Designing a minibinder against a YybH family protein

The target is a YybH family protein from Endozoicomonas atrinae, or possibly one domain of it.

Target sequence: MSEPDVARSMVNLHFSQIAASYKNKNIKELISHYTEDIDLLFWNDIGRPITNRQELALWYEELFSQNDVVSISFQINQVYRCEDVLATASQWKITLKRPDDDSPLEELSLRTTHIFKRQNSNHWLICHLHASPVPSVST

Starting binder, 63 residues: MSERDEREFRAVLAKVKRAVEETGSPSPRHAYAILLEAAPSPKGMRKAVRLMQFVYGPGIVTP

This is the structural model for those sequences.
């Protein structure tokens, strides 16, 4: 398998596990995909950047208190690798509902950039995440 | 639309509008446009609120 195929497969494995963890609300698994210190950069002046696993865990706790993830999928658009750093662009589609039984489903789309940094071996962790909304197409 | 949904939309809209007014930055302006386009539709408004939670954080729905 070529080096680009290996990088794409590694990203795909991470994202598949993250997707499953969203559905199971497995916060411990979710934060384990990130480096201890996370350089999350949001260029928006609304939200605060998340800079470590503990802050990320609290973020997920609040998110899951208000949302059940019914389905989630991704498409990896690009993977760029230079030595121990890998950048990837992806699109995510998420279907949510409130934890209430009668709550309607809401479908979301996001565009994301992740930066992975190689650890001591063939282990890669996310050190940066930026997401932006994709406007809904009227239906 | 429920009182909870309406309250959340108003809270998100107010925060985004304030960020536009205080900064003029592209991300708050884009978020503001999304919210305004959603506004007459209850489904659109709920969807926009959830989207803003994932982009800016789940706390955006509180005053």
């Amino acid at each position: 398998m070529s080096e680009p195929d290996v990088a794409r497969s590694m990203v795909n494995l991470h994202f598949s596990q993250i997707a499953a963890s969203y559905k199971n609300k497995n916060i411990k698994e979710l934060i384990s995909h990130y480096t201890e210190d996370i350089d999350l950069l949001f260029w928006n002046d609304i939200g605060r950047p998340i800079t470590n696993r503990q802050e990320l865990a609290l973020w997920y706790e609040e998110l899951f208190s208000q949302n059940d993830v019914v389905s989630i999928s991704f498409q990896i658009n690009q993977v760029y690798r230079c030595e121990d750093v890998l950048a990837t662009a992806s699109q995510w589609k998420i279907t949510l509902k409130r934890p209430d039984d009668d709550s309607p489903l809401e479908e979301l789309s996001l565009r994301t950039t992740h930066i992975f940094k190689r650890q001591n071996s063939n282990h890669w962790l996310i050190c940066h995440l930026h997401a932006s909304p994709v406007p809904s197409v009227s239906t | 639309m429920s009182e909870r949904d309406e309250r959340e939309f108003r809270a998100v809209l107010a925060k985004v509008k304030r960020a536009v007014e205080e900064t003029g930055s592209p991300s708050p302006r884009h978020a503001y446009a999304i919210l305004l386009e959603a506004a007459p539709s209850p489904k659109g408004m709920r969807k926009a609120v959830r989207l803003m939670q994932f982009v800016y954080g789940p706390g955006i729905v509180t005053p």

The site on the target combines nonpolar residues on helices and strands, including W59, L63, L96, L108, L110 and P133, with loops carrying N44, D45, I46 and R98. All structures and binding effects here are computed rather than measured, and may be mistaken.

Each candidate mutates the working design, initially the starting binder, and its mutations are kept only if the prediction improves.

Should we expect T23G/H30W/L51W/Q53L to leave binding intact, or change it? Binder T23 rests on target D45, H30 grazes target P133 and P135, L51 sits against target L108 and P133, and Q53 hydrogen-bonds to target Q66 and N67. Predicted binding changes greatly for the worse, with no reliable placement on the target. Tryptophan may crowd the space L51 fills, though any of the four could be responsible.

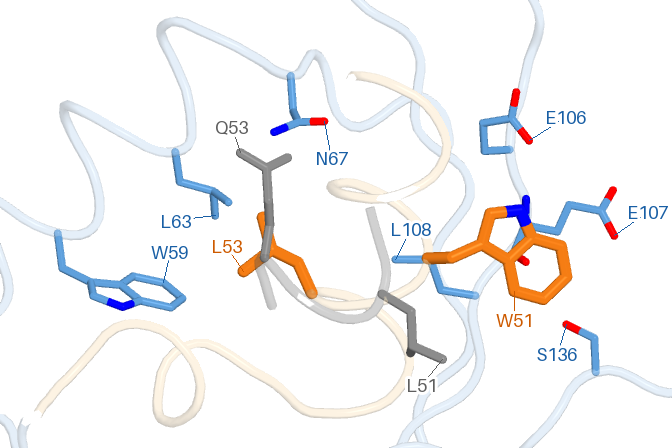
L51W/Q53L overlaid on the earlier pose near target N67 and L108, with old side chains gray, new ones orange and target residues blue. The close-ups each come from a single predicted structure, whose polar contacts are dashed; the text goes by what most predictions agree on, which may be fewer bonds.

Would you expect T23H, replacing the threonine against target D45, to loosen the binder's hold? Yes, the modelled hold loosens sharply. The new contacts are uncertain, but threonine's compact shape and hydroxyl may suit this loop better than a ring does.

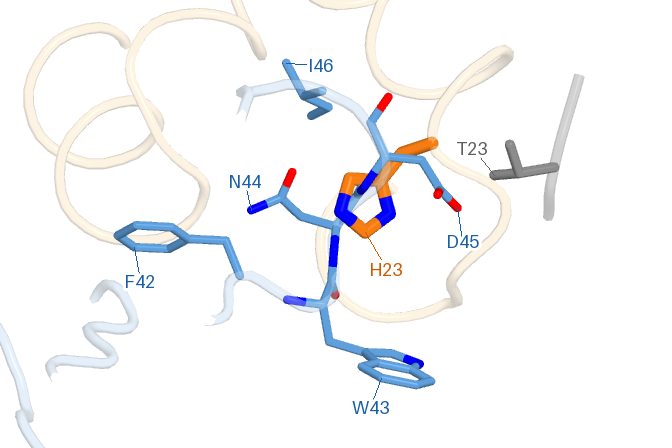
T23H overlaid on the earlier pose near target N44, D45 and I46.

Is A19G/R46M/Q53M/F54Y likely to make the binder stickier? Binder A19 touches target I46, R46 forms a salt bridge with target E106, Q53 bonds to target Q66 and N67, and F54 nestles among target Y22, L63, I94, L96, L108 and L110. No, it is predicted to be far less sticky, and no convincing complex emerges. Removing polar partners and burying a hydroxyl among nonpolar residues are both plausible costs.

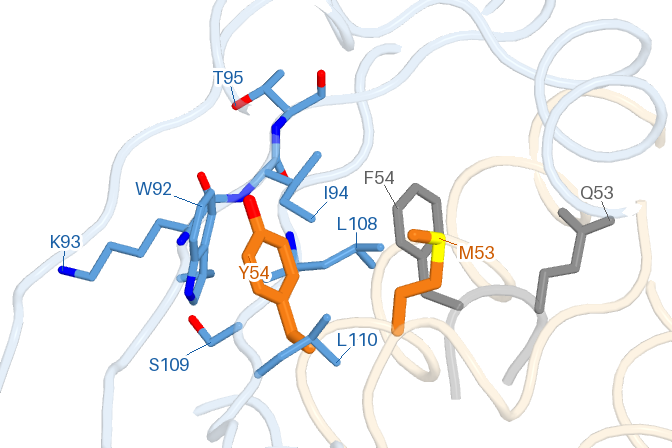
F54Y/Q53M overlaid on the earlier pose near target I94, L108 and L110.

Will S25K, at a loop serine that hydrogen-bonds to target D45, preserve binding or change it? Computed binding becomes much worse, and the binder's position is unclear. Although lysine complements aspartate's charge, it probably cannot reproduce serine's close hydrogen bond.

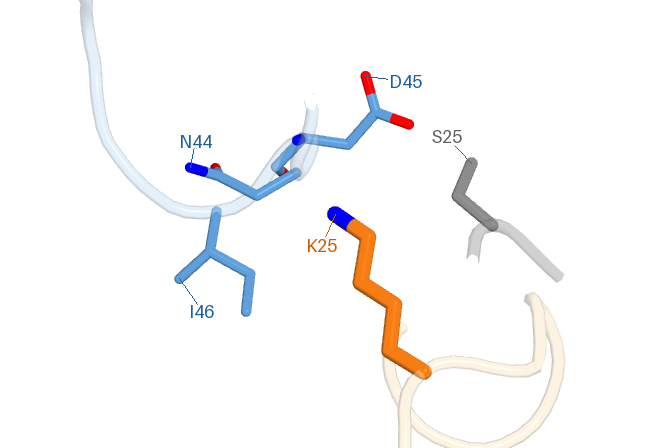
S25K overlaid on the earlier pose near target N44, D45 and I46.

Would R4L/D5R/L51M/V61L loosen the hold? Binder R4 and D5 form salt bridges with target D100 and R98 respectively, L51 meets target L108 and P133, and V61 brushes target Q66. Yes, the predicted hold is far looser, with no dependable pose. D5R puts a positive charge where target R98 had an acidic partner, one possible cause among several.

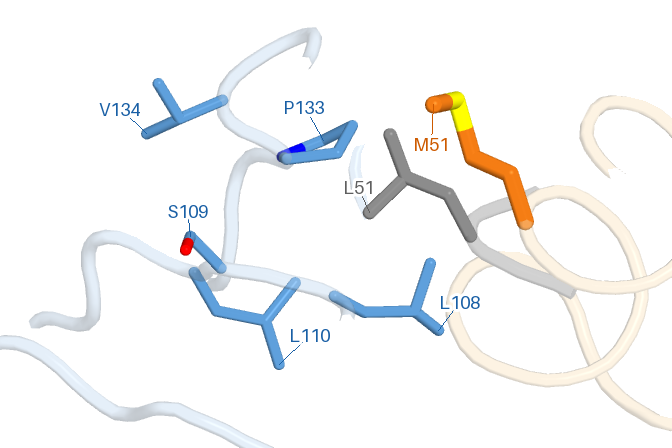
L51M near target L108, L110 and P133.

Is D5N/E8W/R50I/Q53H likely to add stickiness? Binder D5 and E8 pair with target R98, R50 lies near that arginine and against target E106, and Q53 bonds to target Q66 and N67. No, expected stickiness falls steeply, leaving the contacts unresolved. Losing both acids may outweigh any relief of repulsion between the arginines.

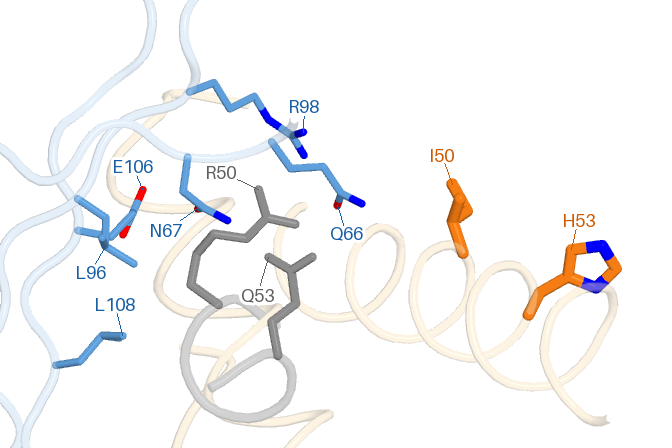
R50I/Q53H overlaid on the earlier pose near target Q66, N67, R98 and E106.

Should R4Q/F54Y/P58S/I60F leave binding intact, or alter it? Binder R4 pairs with target D100, F54 fills the nonpolar pocket, P58 leans on target W59, E62 and L63, and I60 touches target I46. Modelled binding is much worse, and the pose is doubtful. Tyrosine and serine both bring hydroxyls to largely nonpolar surfaces, which may contribute.

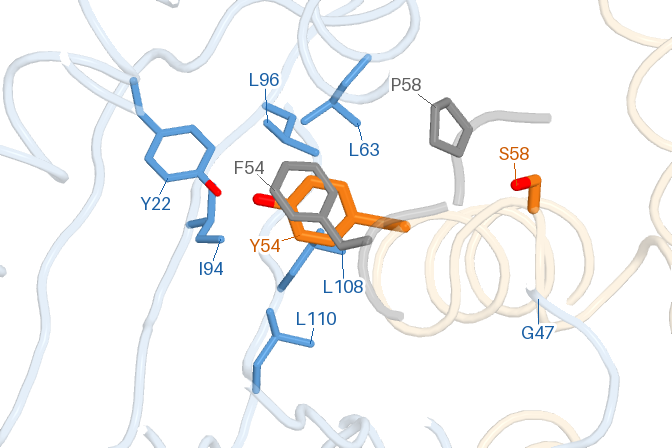
F54Y/P58S overlaid on the earlier pose near target Y22, L63 and L108.

Would you expect R46Y/Y56R/P58K to weaken the grip? Binder R46 meets target P104 and E106, Y56 lies on target N44 and I46, and P58 sits against target W59, E62 and L63. Yes, the predicted grip weakens greatly. Without a trustworthy pose, we can only suspect the lost salt bridge and the exchange of two rings for flexible, charged chains.

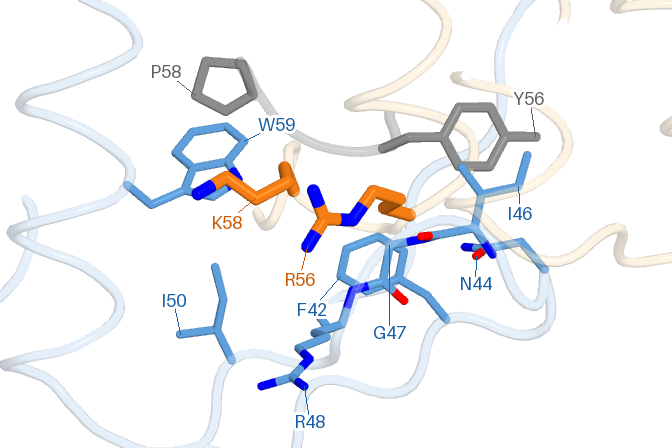
Y56R/P58K overlaid on the earlier pose near target I46, R48 and W59.

Might R4M/P28W/Q53M/P58H make the binder stickier? Binder R4 pairs with target D100, P28 touches target I46, Q53 bonds to target Q66 and N67, and P58 covers the patch around target W59. No, it is computed to be much less sticky, with no clear docking position. Larger rings may not fit where the prolines sit, and methionine is a poor substitute in polar contacts.

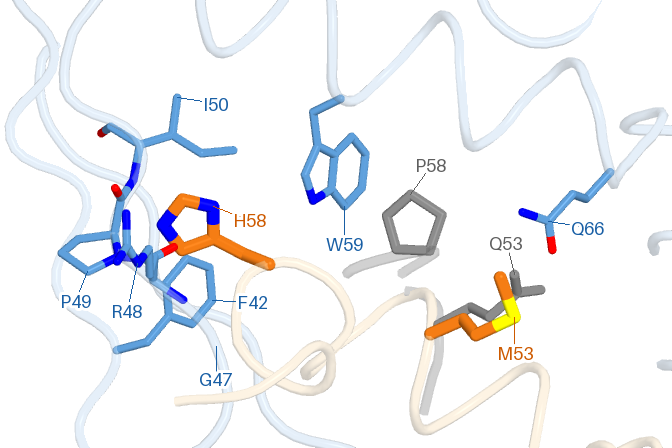
P58H/Q53M overlaid on the earlier pose near target R48, W59 and Q66.

Will R4Q/A19E/S25D/F54M preserve binding, or change it? Binder R4, A19 and S25 contact target D100, I46 and D45 respectively, while F54 occupies the pocket. Predicted binding changes for the worse, and the arrangement is uncertain. The new acids may repel target D45, but their effect cannot be separated from the rest.

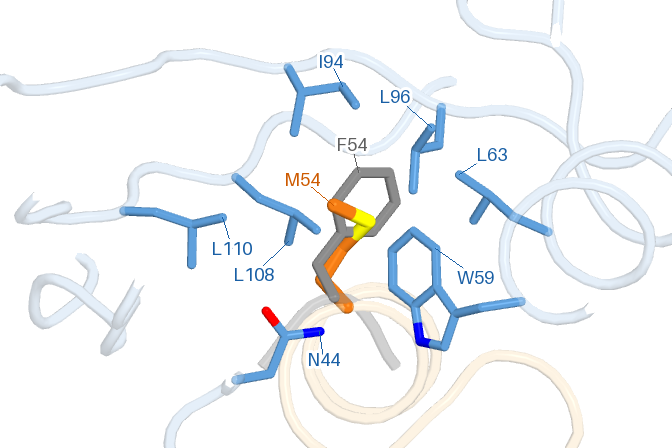
F54M near target L63, L96, L108 and L110.

Would T23I/K43E/K47L loosen the hold? Binder T23 rests on target D45, K43 skims target E106, and K47 hydrogen-bonds to target S136 and the backbone of target E107. Yes, the modelled hold is far looser, with no settled pose. Leucine cannot make lysine's side-chain hydrogen bonds, and the new glutamate may be unwelcome beside target E106.

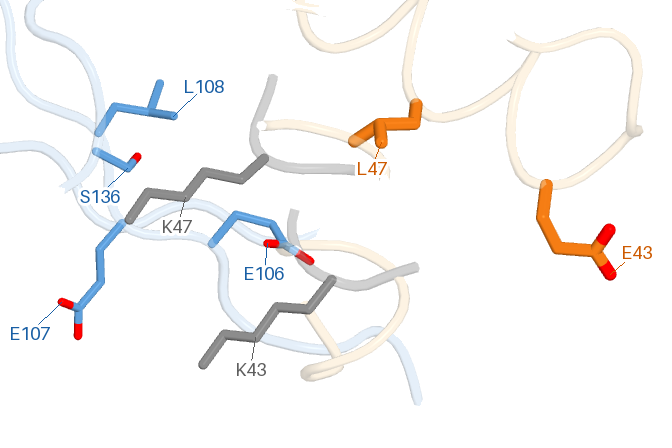
K47L/K43E overlaid on the earlier pose near target E106, E107 and S136.

Is G59E, at a loop glycine that only grazes target E62, likely to make the binder stickier? Yes, it is predicted to be stickier, and G59E enters the working design. The glutamate lightly touches target R48 and E62. Attraction to the arginine may help, but such faint contacts do not really explain the gain.

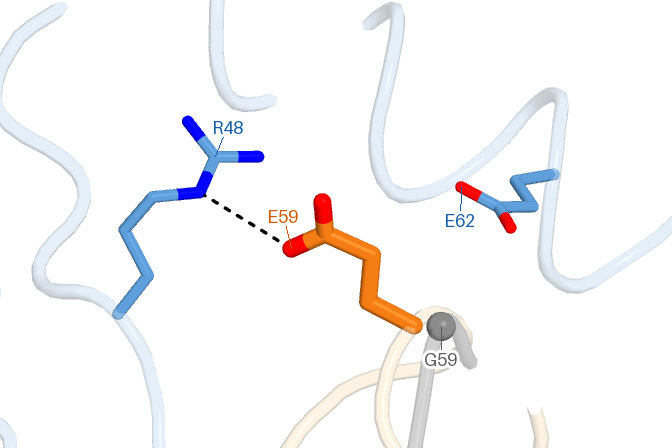
G59E near target R48 and E62.

Should we expect T23N/E37L/R50T to leave binding intact, or change it? Binder T23 meets target D45, E37 has no lasting target contact, and R50 lies along target E106 and L108, near target R98. Computed binding is far worse, with no reliable placement. Threonine may be too short to replace the arginine's packing, and asparagine may fit poorly against target D45.

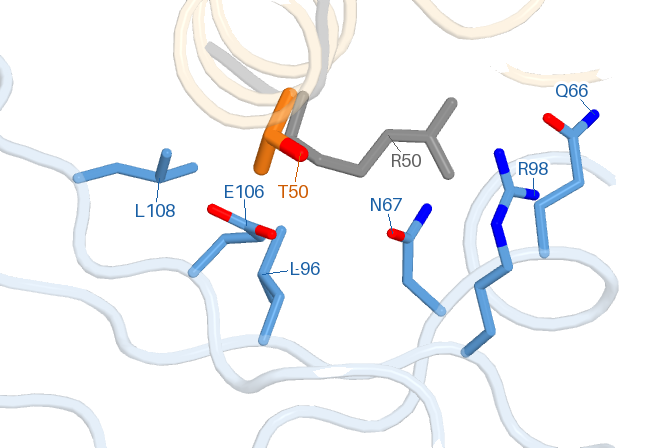
R50T overlaid on the earlier pose near target R98, E106 and L108.

Would you expect K47I/R50W/P58F/E59Q to loosen the grip? Binder K47 bonds to target E107 and S136, R50 lies on target E106 and L108, P58 meets target W59, E62 and L63, and E59 brushes target R48 and E62. Yes, the predicted grip loosens greatly, and the new contacts cannot be assigned. Lost hydrogen bonds and added aromatic bulk are both candidates for the cause.

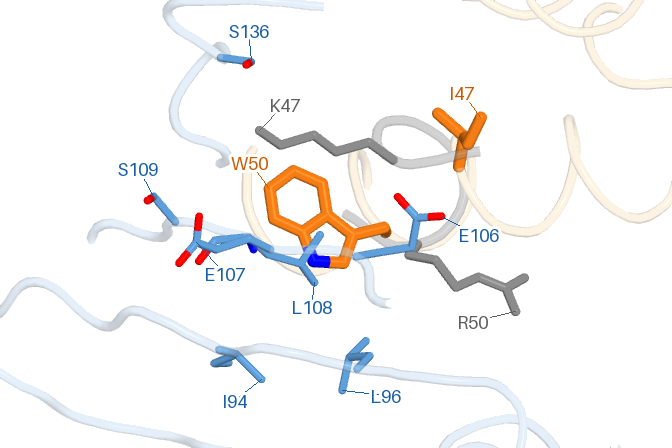
R50W/K47I overlaid on the earlier pose near target E106, E107, L108 and S136.

Is S27E, at a second-helix serine resting on target N44, likely to add stickiness? No, predicted binding is about unchanged, so the working design stays as it is. The glutamate still touches target N44 and adds a hydrogen bond to target H130. Elsewhere, binder R50 gains a bond to target N67, while binder H30 loses its packing against target P133 and K47 its bond to target S136. These gains and losses may cancel.

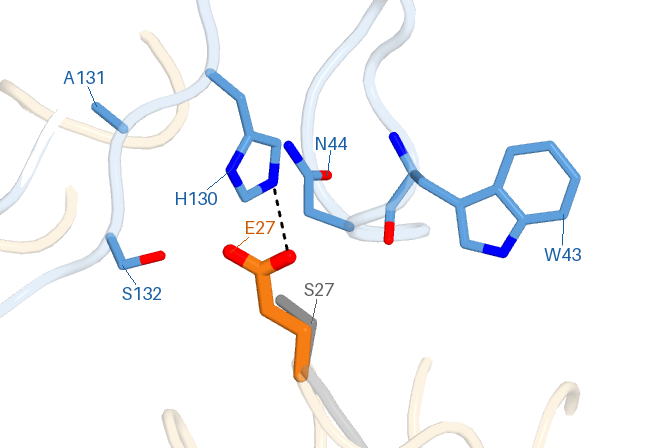
S27E near target N44 and H130.

Should S27E/K47R/F54M/V61I leave binding intact, or change it? Binder S27 touches target N44, K47 bonds to target E107 and S136, F54 sits among target Y22, L63, I94, L96 and L108, and V61 skims target Q66. Modelled binding changes for the better, and all four mutations are kept.

Binder E27 again bonds to target H130, R47 rests on target S136 without lysine's hydrogen bonds, M54 fits against target L63, L96, L108 and L110, and I61 makes fuller contact with target Q66. Binder A19 gains packing against target I46, while H30 loses it against target P133. Flexible methionine may adapt well to the pocket and isoleucine may add useful surface, but no single mutation can take the credit.

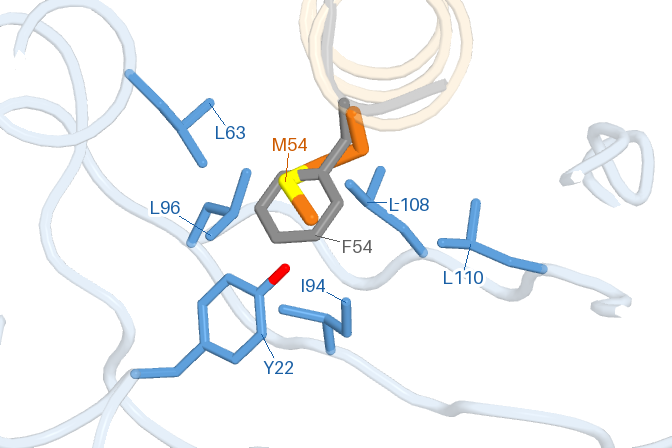
F54M near target Y22, L63, L96, L108 and L110.

Would P28A/V55A/T62N loosen the hold? Binder P28 lies on target D45 and I46, V55 on target A131, S132 and P133, and T62 just reaches target E62. No, the predicted hold tightens, and all three join the working design.

Binder A28 only grazes target I46, A55 retains target P133, and N62 hydrogen-bonds to target E62. Binder H30 now lies against target P133 and P135 and bonds to the backbone of the former, while A19 loses its packing with target I46. Smaller side chains may let the second helix settle differently, though the asparagine's new bond could matter as much.

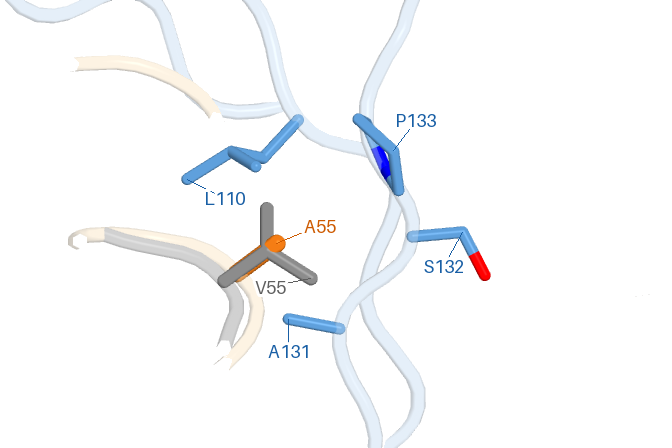
V55A near target A131, S132 and P133.

Is E6L, at a first-helix glutamate with no persistent target contact, likely to make the binder stickier? No, it is predicted to be far less sticky, and the mutation is dropped. Leucine makes no steady contact either, yet binder S25 loses its bond to target D45 and H30 its packing against target P133. The effect appears indirect, and contacts at the mutated position do not explain it.

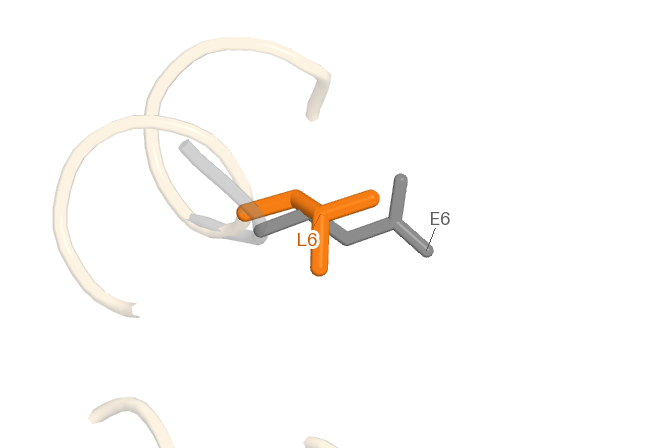
E6L, with no target residue close enough to be drawn.

The best design overall carries S27E/P28A/K47R/F54M/V55A/G59E/V61I/T62N. It is predicted to bind far better than the start, with a confidently modelled interface.

Final sequence: MSERDEREFRAVLAKVKRAVEETGSPEARHAYAILLEAAPSPKGMRRAVRLMQMAYGPEIINP

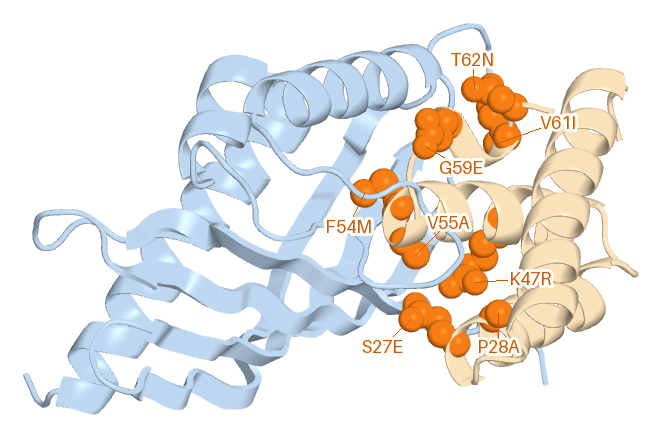
The whole final complex, with the target pale blue, the binder pale orange and side chains that differ from the start as orange spheres.

The predictions favor a nonpolar centre of moderate bulk. Binder L51 and M54 together cover target L63, L96, L108 and L110, while binder H30, I34 and the small A55 gather around target P133. Binder Y56 lays its ring against target N44 and I46, and P58 against target W59.

Around that centre, they favor well-matched polar partners: small hydroxyl residues at binder 23 and 25 for target D45, acids at 5 and 8 for target R98, and arginines at 4 and 46 for target D100 and E106. In the final model, binder R50 and Q53 bond to target Q66 and N67, R47 to the backbone of target E107, E27 to target H130 and N62 to target E62, while binder E59 forms a salt bridge with target R48.

The clearest things to avoid are T23H, S25K and E6L, each of which sharply lowers predicted binding alone. The predictions also disfavor combinations that strip salt bridges, replace binder Q53 or P58, or put tyrosine at 54, although the individual costs of those changes remain unknown.